# Shaping a nanobody against CheD

A phenylalanine stands out from a helix of CheD, with a tyrosine beside it and an isoleucine one turn away. This patch of the probable chemoreceptor glutamine deamidase from Bacillota is where the starting nanobody sits. All structures and binding outcomes described here are computed, and none has been measured.

Target sequence: MDVLQVKIADLQAARNSGLLITVGLGSCLGVSLYDAQNKVAGLAHILLADSKPFKENGRFGNPAKFVDTAIPLLMKKMTALGGIPEKFVAKIAGGSQIFYSANNLSNIGEKNIKAARKILDFYQVPIVGEDVGGNYGRTMRLFVNSGRVLISTAGKGEREI

Starting nanobody: QVQLQESGGGLVEAGGSLRLSCLGSGLNLYESKVGWFRQAPGKEREFVASIFPLVGKINYADSVKGRFTISRDNAKNTVYLQMSSLKPEDTAVYYCAGRSAFTPAVWGQGTQVTVSS

Here is the predicted structure of the unmutated complex.
């Protein structure tokens, strides 16, 4: 079974078989998309909710970094593999608050979760599983042949969402 | 700065054809919900056609089905309305509107279509 690691501010898609894995989901958000009919899967490791301020000040860089640009890019990559957007379902994990701060940095996780709900609704992709919030890190694994998603957390074991 | 600019309007005889264009600036129309609307003198603005983001669903008002076709050119960031079999009652200012997930709808300034009998 091929294992594809999705690093921070990155995204990947695969078809038929394999395992997509991303580790270190603190305030970052893991977003999986899946087309069960065509067995096309995608996984993104997203850092920040909104690219607009970064585009306006010239610090945009990587579209996989932001919720609003990563999700349509992932959907485009899945479509190139034969995925059908009307068939996509989503699962989300992460968006925790590992290091507390009094400022906007303490809100990054919540902003990521809220942005993901908003953009997935806009693209009419239902969220069918989630494991978000809290104060601990997560690893997200997506099995390409089934769309199953397992979440691992130190001290909490493994669970399917 | 997000802007939409319509073009392609004009005077045409009944039965004729026109193609309207909606050019996006600061808004990726492939990733946006884009719609065409029209407003005839003394009437409310009405829906004409829409295209959802990505490989998204197309919808038409009943009054234009079979005569109008909405399409998109992603390389030019442009949405089109191909109008055929035009009737005098199609006379209106045609507006393009678009929105992303995080913004309210943005409207163009409109383009006049006049269909003479």
């Amino acid at each position: 079974m091929d294992v594809l690691q999705v690093k921070i501010a990155d995204l990947q898609a695969a078809r038929n078989s394999g395992l997509l894995i991303t580790v270190g989901l603190g305030s970052c958000l893991g977003v999986s998309l899946y087309d069960a009919q065509n067995k096309v899967a995608g996984l993104a490791h997203i850092l920040l909710a909104d690219s607009k301020p970064f585009k306006e000040n010239g610090r945009f860089g990587n579209p996989a970094k932001f919720v609003d640009t990563a999700i349509p890019l992932l959907m485009k990559k899945m479509t190139a593999l034969g995925g059908i957007p009307e068939k996509f379902v989503a699962k989300i994990a992460g968006g925790s608050q590992i290091f507390y701060s009094a400022n906007n940095l303490s809100n990054i996780g919540e902003k990521n979760i809220k942005a993901a709900r908003k953009i997935l609704d806009f693209y009419q992709v239902p969220i069918v599983g989630e494991d978000v919030g809290g104060n601990y890190g997560r690893t997200m694994r997506l099995f390409v042949n089934s769309g199953r998603v397992l979440i691992s957390t130190a001290g909490k074991g493994e669970r399917e969402i | 700065q997000v802007q939409l600019q319509e073009s392609g309007g004009g005077l045409v005889e009944a039965g004729g054809s026109l193609r309207l264009s909606c050019l996006g600036s600061g808004l990726n129309l492939y990733e946006s919900k884009v719609g065409w609307f029209r407003q005839a003198p003394g009437k409310e603005r009405e829906f004409v056609a829409s295209i959802f983001p990505l490989v998204g669903k197309i919808n038409y008002a009943d009054s234009v089905k079979g005569r109008f076709t909405i399409s998109r050119d992603n390389a030019k960031n442009t949405v089109y309305l191909q109008m055929s079999s035009l009737k005098p009652e199609d006379t209106a200012v045609y507006y393009c509107a678009g929105r992303s997930a995080f913004t309210p709808a943005v409207w163009g300034q409109g383009t006049q279509v006049t269909v003479s009998s």

Residues are numbered sequentially along each chain, without an antibody numbering scheme. The target's phenylalanine is F122, and the nanobody surrounds it with K33 from CDR1, P53 from CDR2, and R99 and A101 from CDR3. Each variant is built on, and compared with, the parent sequence, meaning the best design so far.

1. A101->E ranks far worse than the starting design. In the parent sequence, this CDR3 alanine rests against the target's I119 and F122, whereas the glutamate variant cannot be placed on the target with confidence. A likely reason is that a longer, charged side chain must shed water to occupy a close, oily spot. The change is dropped.

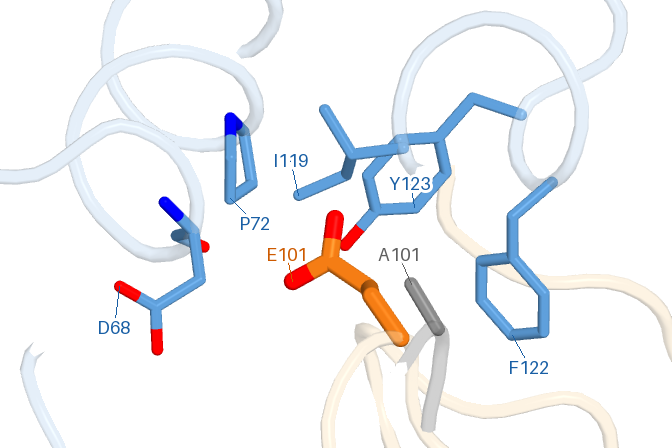
A101->E laid onto the parent's pose near target I119, F122 and Y123, with the old side chain gray, the new one orange and target residues blue. In every panel, a dashed line is a polar contact in that particular model; some don't hold up in repeat predictions, and the text doesn't count them.

2. S32->M + A101->I + F102->Q is predicted to impair binding severely. Originally, binder S32 only grazes target F122, A101 meets I119 and F122, and F102 lies against the target's D68, A115 and K118. No reliable complex emerges for the variant. Crowding around F122 and the loss of a nonpolar ring are both plausible causes, but their effects cannot be separated. None of the changes is kept.

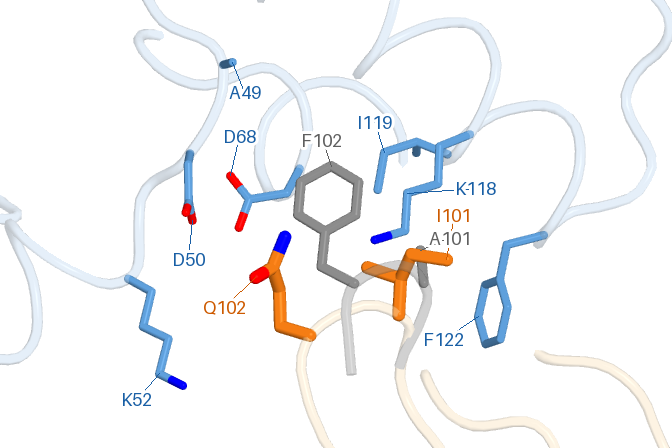
A101->I + F102->Q beside target D68, K118, I119 and F122.

3. F102->S leaves predicted binding about the same. Serine gives up the ring's contacts with target D68, A115 and K118 and finds no steady partner. Binder A101 also loses target I119, and binder E31 loses P72 and its backbone hydrogen bond to Y123. In exchange, target K76 gains a contact with binder Y30 and a salt bridge with E31, which may offset the losses. The parent sequence stands.

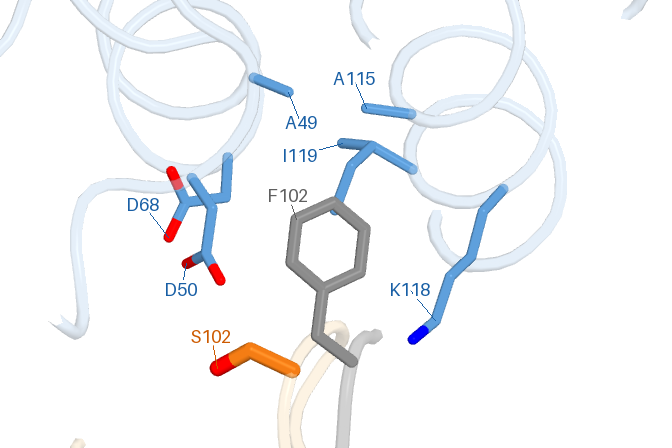
F102->S with target D68, A115, K118 and I119.

4. R99->A is expected to hurt binding. The CDR3 arginine lies against target F122, and with alanine there the nanobody's placement becomes uncertain. Arginine can offer an aromatic ring both a long carbon chain and a flat, positively charged tip, and a methyl group probably replaces neither. R99 stays.

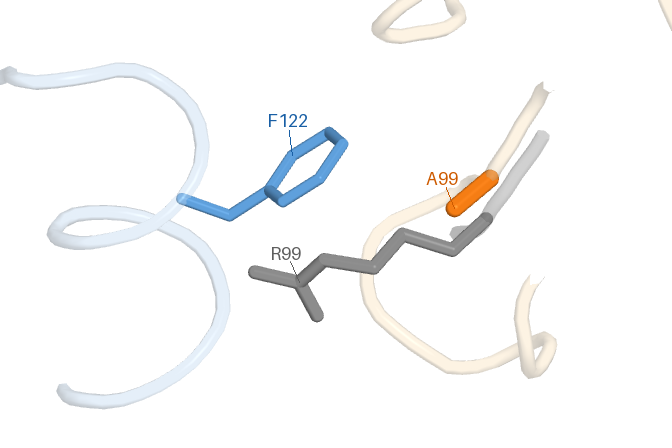
R99->A next to target F122.

5. R99->I underperforms in silico. The arginine's contact with target F122 again gives way to a complex with no dependable arrangement. Since isoleucine is both larger and oilier than alanine, nonpolar bulk alone seems insufficient here. Arginine's reach or charge may be what matters, and it is retained.

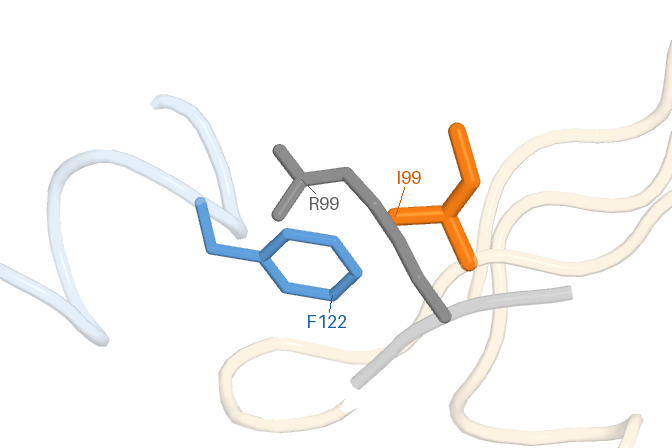
R99->I alongside target F122.

6. F52->W ranks about level with the parent sequence. Tryptophan at this CDR2 position leans on target Q124, just as phenylalanine does. Elsewhere, binder E31 loses its hold on target P72 and Y123, and binder R99 parts from F122. The larger ring appears to be tolerated, although the contacts do not explain why these losses cost so little. It is not adopted.

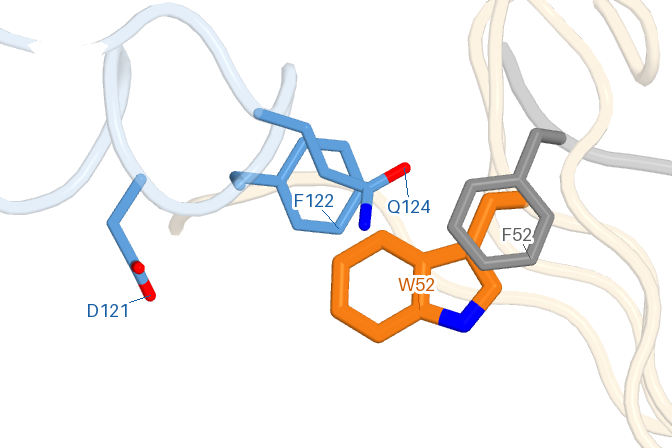
F52->W near target D121, F122 and Q124.

7. F52->Y is predicted to destabilize the complex. Phenylalanine touches target Q124, while the tyrosine variant has no trustworthy position on the target. Size alone is an unlikely cause, given that tryptophan fits. The added hydroxyl may land where it has no hydrogen-bonding partner, but that is conjecture. The binder keeps F52.

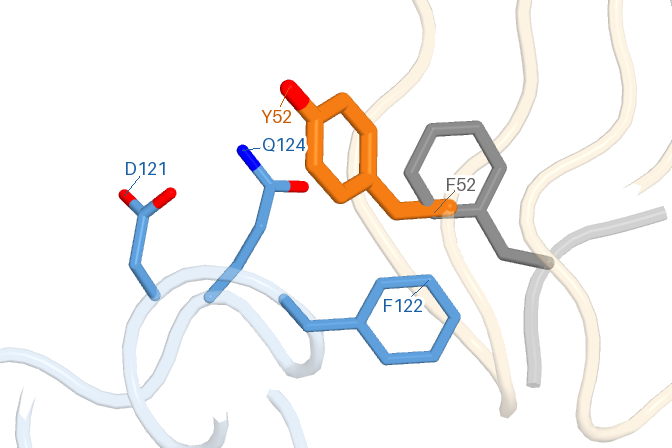
F52->Y with target D121, F122 and Q124.

8. A101->Q underperforms by a wide margin in silico. Alanine's fit against target I119 and F122 is replaced by no convincing docked structure. Glutamine is roughly the size of glutamate but neutral, so negative charge cannot be the whole problem at this position. Length, polarity or both are likelier, and the change is discarded.

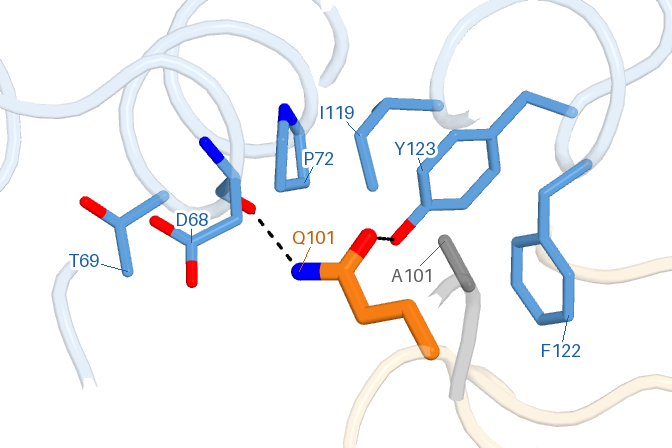
A101->Q among target P72, I119, F122 and Y123.

9. A101->F ranks worse than the parent sequence. An aromatic ring should be chemically at home with alanine's partners, target I119 and F122, yet the variant cannot be docked with any certainty. The penalty is smaller than for glutamate or glutamine, suggesting a spot that prefers nonpolar groups but has little room. Alanine remains.

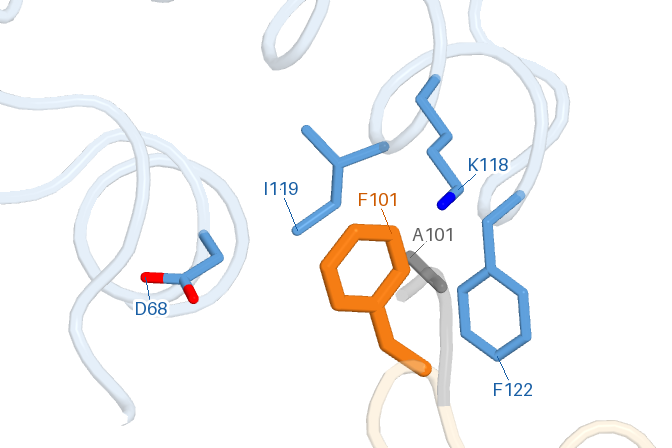
A101->F beside target K118, I119 and F122.

10. E31->S makes no appreciable difference to predicted binding. Like glutamate, serine at this CDR1 position touches target P72 and forms a backbone hydrogen bond to Y123. Neither interaction seems to need a long, acidic side chain, which would explain why a small neutral one does as well. The parent sequence is unchanged.

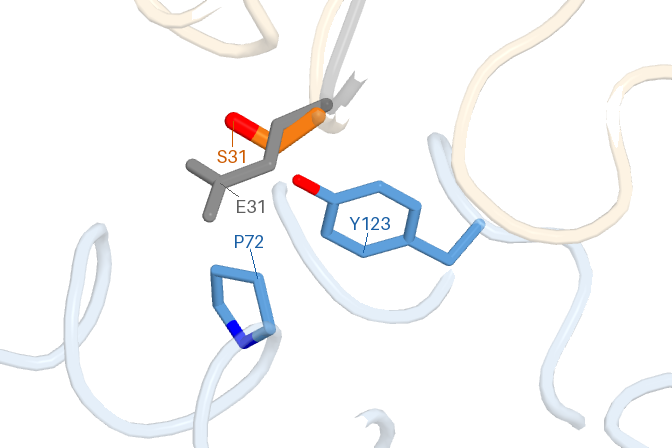
E31->S near target P72 and Y123.

11. S32->Q + L54->R + A101->K is expected to hurt binding greatly. In the parent sequence, binder S32 brushes target F122, L54 nestles against the target's M75 and Y123, and A101 meets I119 and F122. The variant's placement is unresolved. Putting long, positive side chains onto these largely nonpolar surfaces is probably costly, though no single change can be blamed. All are dropped.

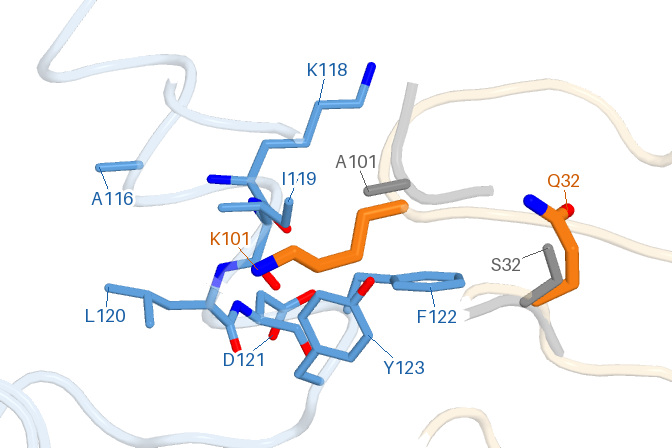
S32->Q + A101->K laid onto the parent's pose, with target K118, I119, F122 and Y123.

12. E31->R is predicted to impair binding. Glutamate contacts target P72 and Y123, but arginine yields no credible complex. Because serine is tolerated, losing the acid is unlikely to be the cause. Arginine may be too bulky, or its positive charge may be repelled by the target's nearby K76. It is not kept.

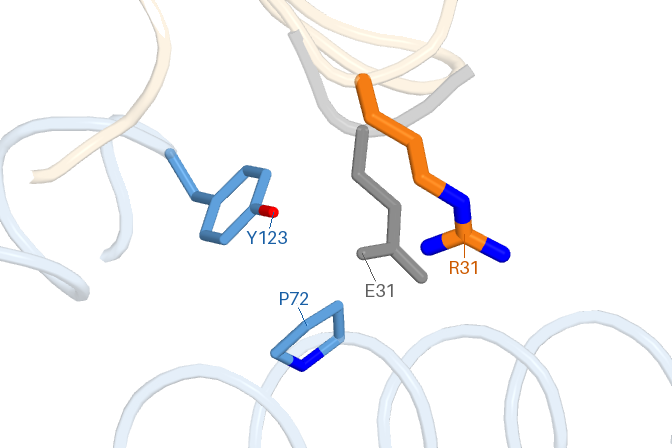
E31->R alongside target P72 and Y123.

13. F102->L outperforms the parent sequence in silico. Leucine preserves the contacts with target D68 and K118 and trades A115 for I119, which binder A101 no longer touches. Binder E31 also gains a salt bridge with target K76. A branched, nonpolar side chain may follow this helix surface more closely than a flat ring does. L102 is carried forward in the new parent sequence.

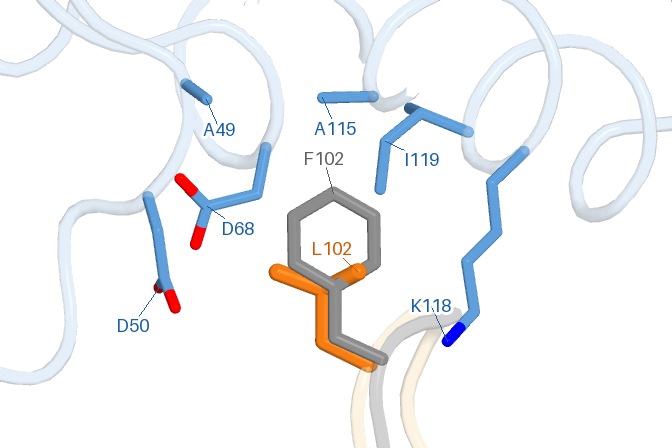
F102->L among target D68, A115, K118 and I119.

14. E31->T + V55->I + S100->L is predicted to destabilize the complex sharply. Beforehand, binder E31 pairs with target K76, V55 rests on target P85, and S100 makes only glancing contact with F122. Afterward, no binding arrangement is well supported. Losing the salt bridge could matter, as could a bulky leucine disturbing CDR3, but this variant cannot distinguish the possibilities. The set is discarded.

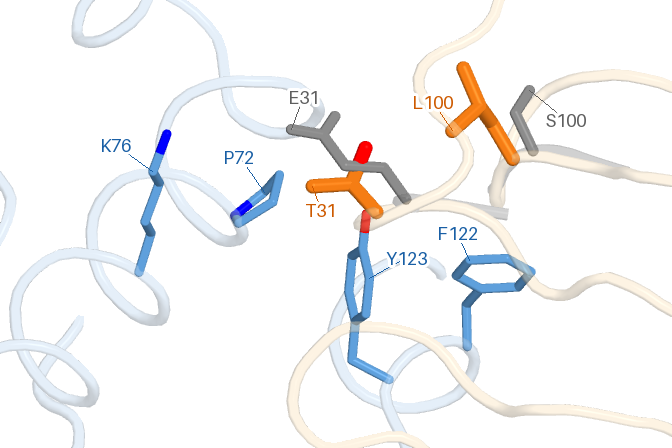
E31->T + S100->L with target P72, K76, F122 and Y123.

15. E31->T + V55->I + A101->P is predicted to improve binding. T31 exchanges the salt bridge to target K76 for contact with P72 and a backbone hydrogen bond to Y123. I55 reaches target I84 as well as P85. Where alanine touches only target F122, P101 spans I119, F122 and Y123, although binder P53 loses F122. Proline's compact ring may fill the space and stiffen the loop, but the credit belongs to the set, which enters the parent sequence. The contrast with variant 14 suggests that S100->L hurts, A101->P helps, or both.

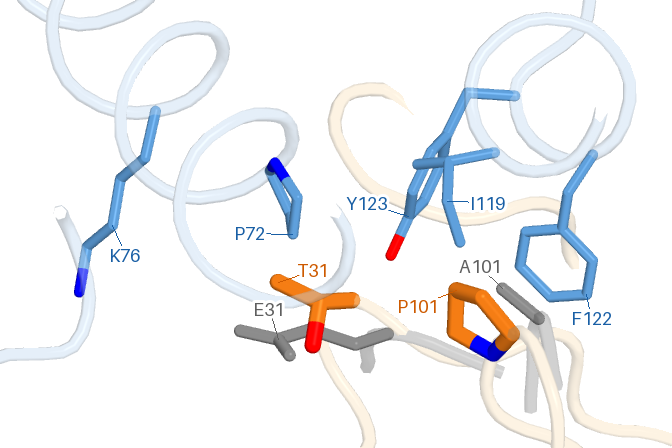
E31->T + A101->P near target P72, K76, I119, F122 and Y123.

16. K33->L ranks worse than the updated parent sequence. The CDR1 lysine lies along target F122, while leucine scarcely reaches the ring. As with binder R99, a long, positively charged side chain seems to suit this aromatic group better than a shorter, branched one. K33 is retained.

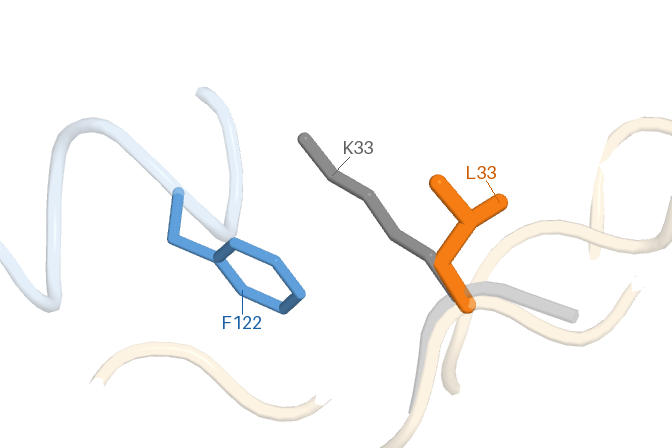
K33->L next to target F122.

17. P53->Q is expected to help binding. Proline touches target Y123, whereas glutamine has no lasting contact with the target. Its CDR2 neighbors gain instead: binder F52 shifts from target Q124 to F122, and binder L54 adds target P72 and K76. The benefit therefore looks indirect, perhaps because removing proline's backbone constraint lets the loop settle differently. The change is kept.

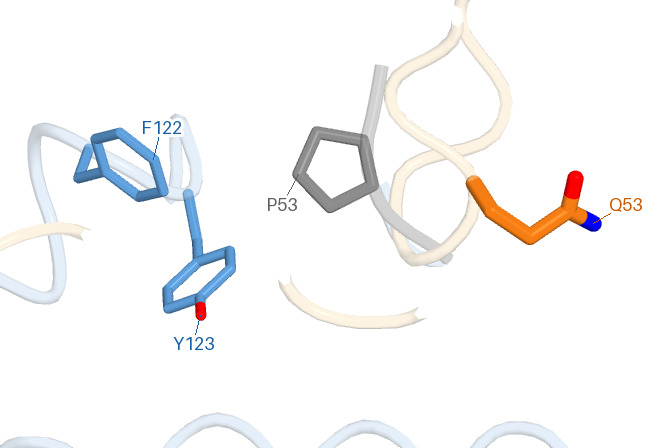
P53->Q beside target F122 and Y123.

The best design overall is variant 17, which carries E31->T + P53->Q + V55->I + A101->P + F102->L and ranks far better than the starting nanobody in silico.

Final sequence: QVQLQESGGGLVEAGGSLRLSCLGSGLNLYTSKVGWFRQAPGKEREFVASIFQLIGKINYADSVKGRFTISRDNAKNTVYLQMSSLKPEDTAVYYCAGRSPLTPAVWGQGTQVTVSS

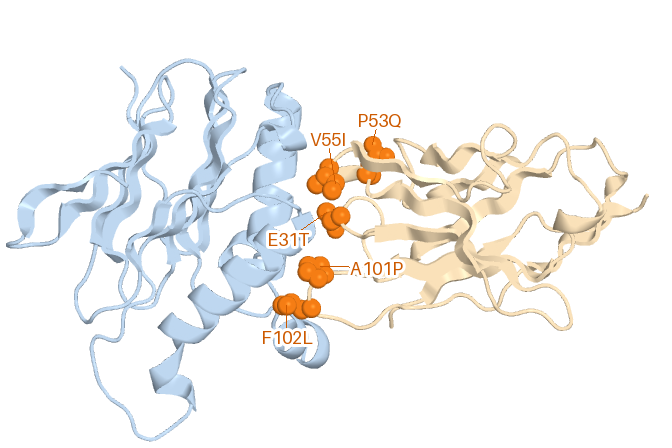
The whole final complex, with the target pale blue, the binder pale orange and side chains that differ from the start shown as orange spheres.

The predictions favor a binder that encloses the target's F122 and Y123 and covers the nonpolar surface on either side. In CDR3, that means a compact, nonpolar residue at 101, where proline meets both rings and I119, and leucine at 102, against target D50, D68, K118 and I119. Long, basic side chains are preferred near F122: R99 contacts the ring, and K33 ranks above leucine, although it is not among the final design's contacts.

In CDR2, the favored design uses an aromatic F52 against target F122 and Y123, L54 across P72, M75, K76 and Y123, and I55 against P85, Y123 and Q124. Binder K57 adds a hydrogen bond to target Q124, and glutamine is preferred over proline at 53, apparently for its effect on the loop. In CDR1, Y30 rests on target K76, and a small polar residue at 31 is enough to touch P72 and keep the backbone hydrogen bond to Y123.

The predictions disfavor long polar or bulky side chains at binder position 101, arginine at 31, tyrosine at 52, and shorter nonpolar replacements for K33 or R99. Larger residues at 32 or 100 and a charge at 54 also deserve caution, though they appear only in combination with other changes.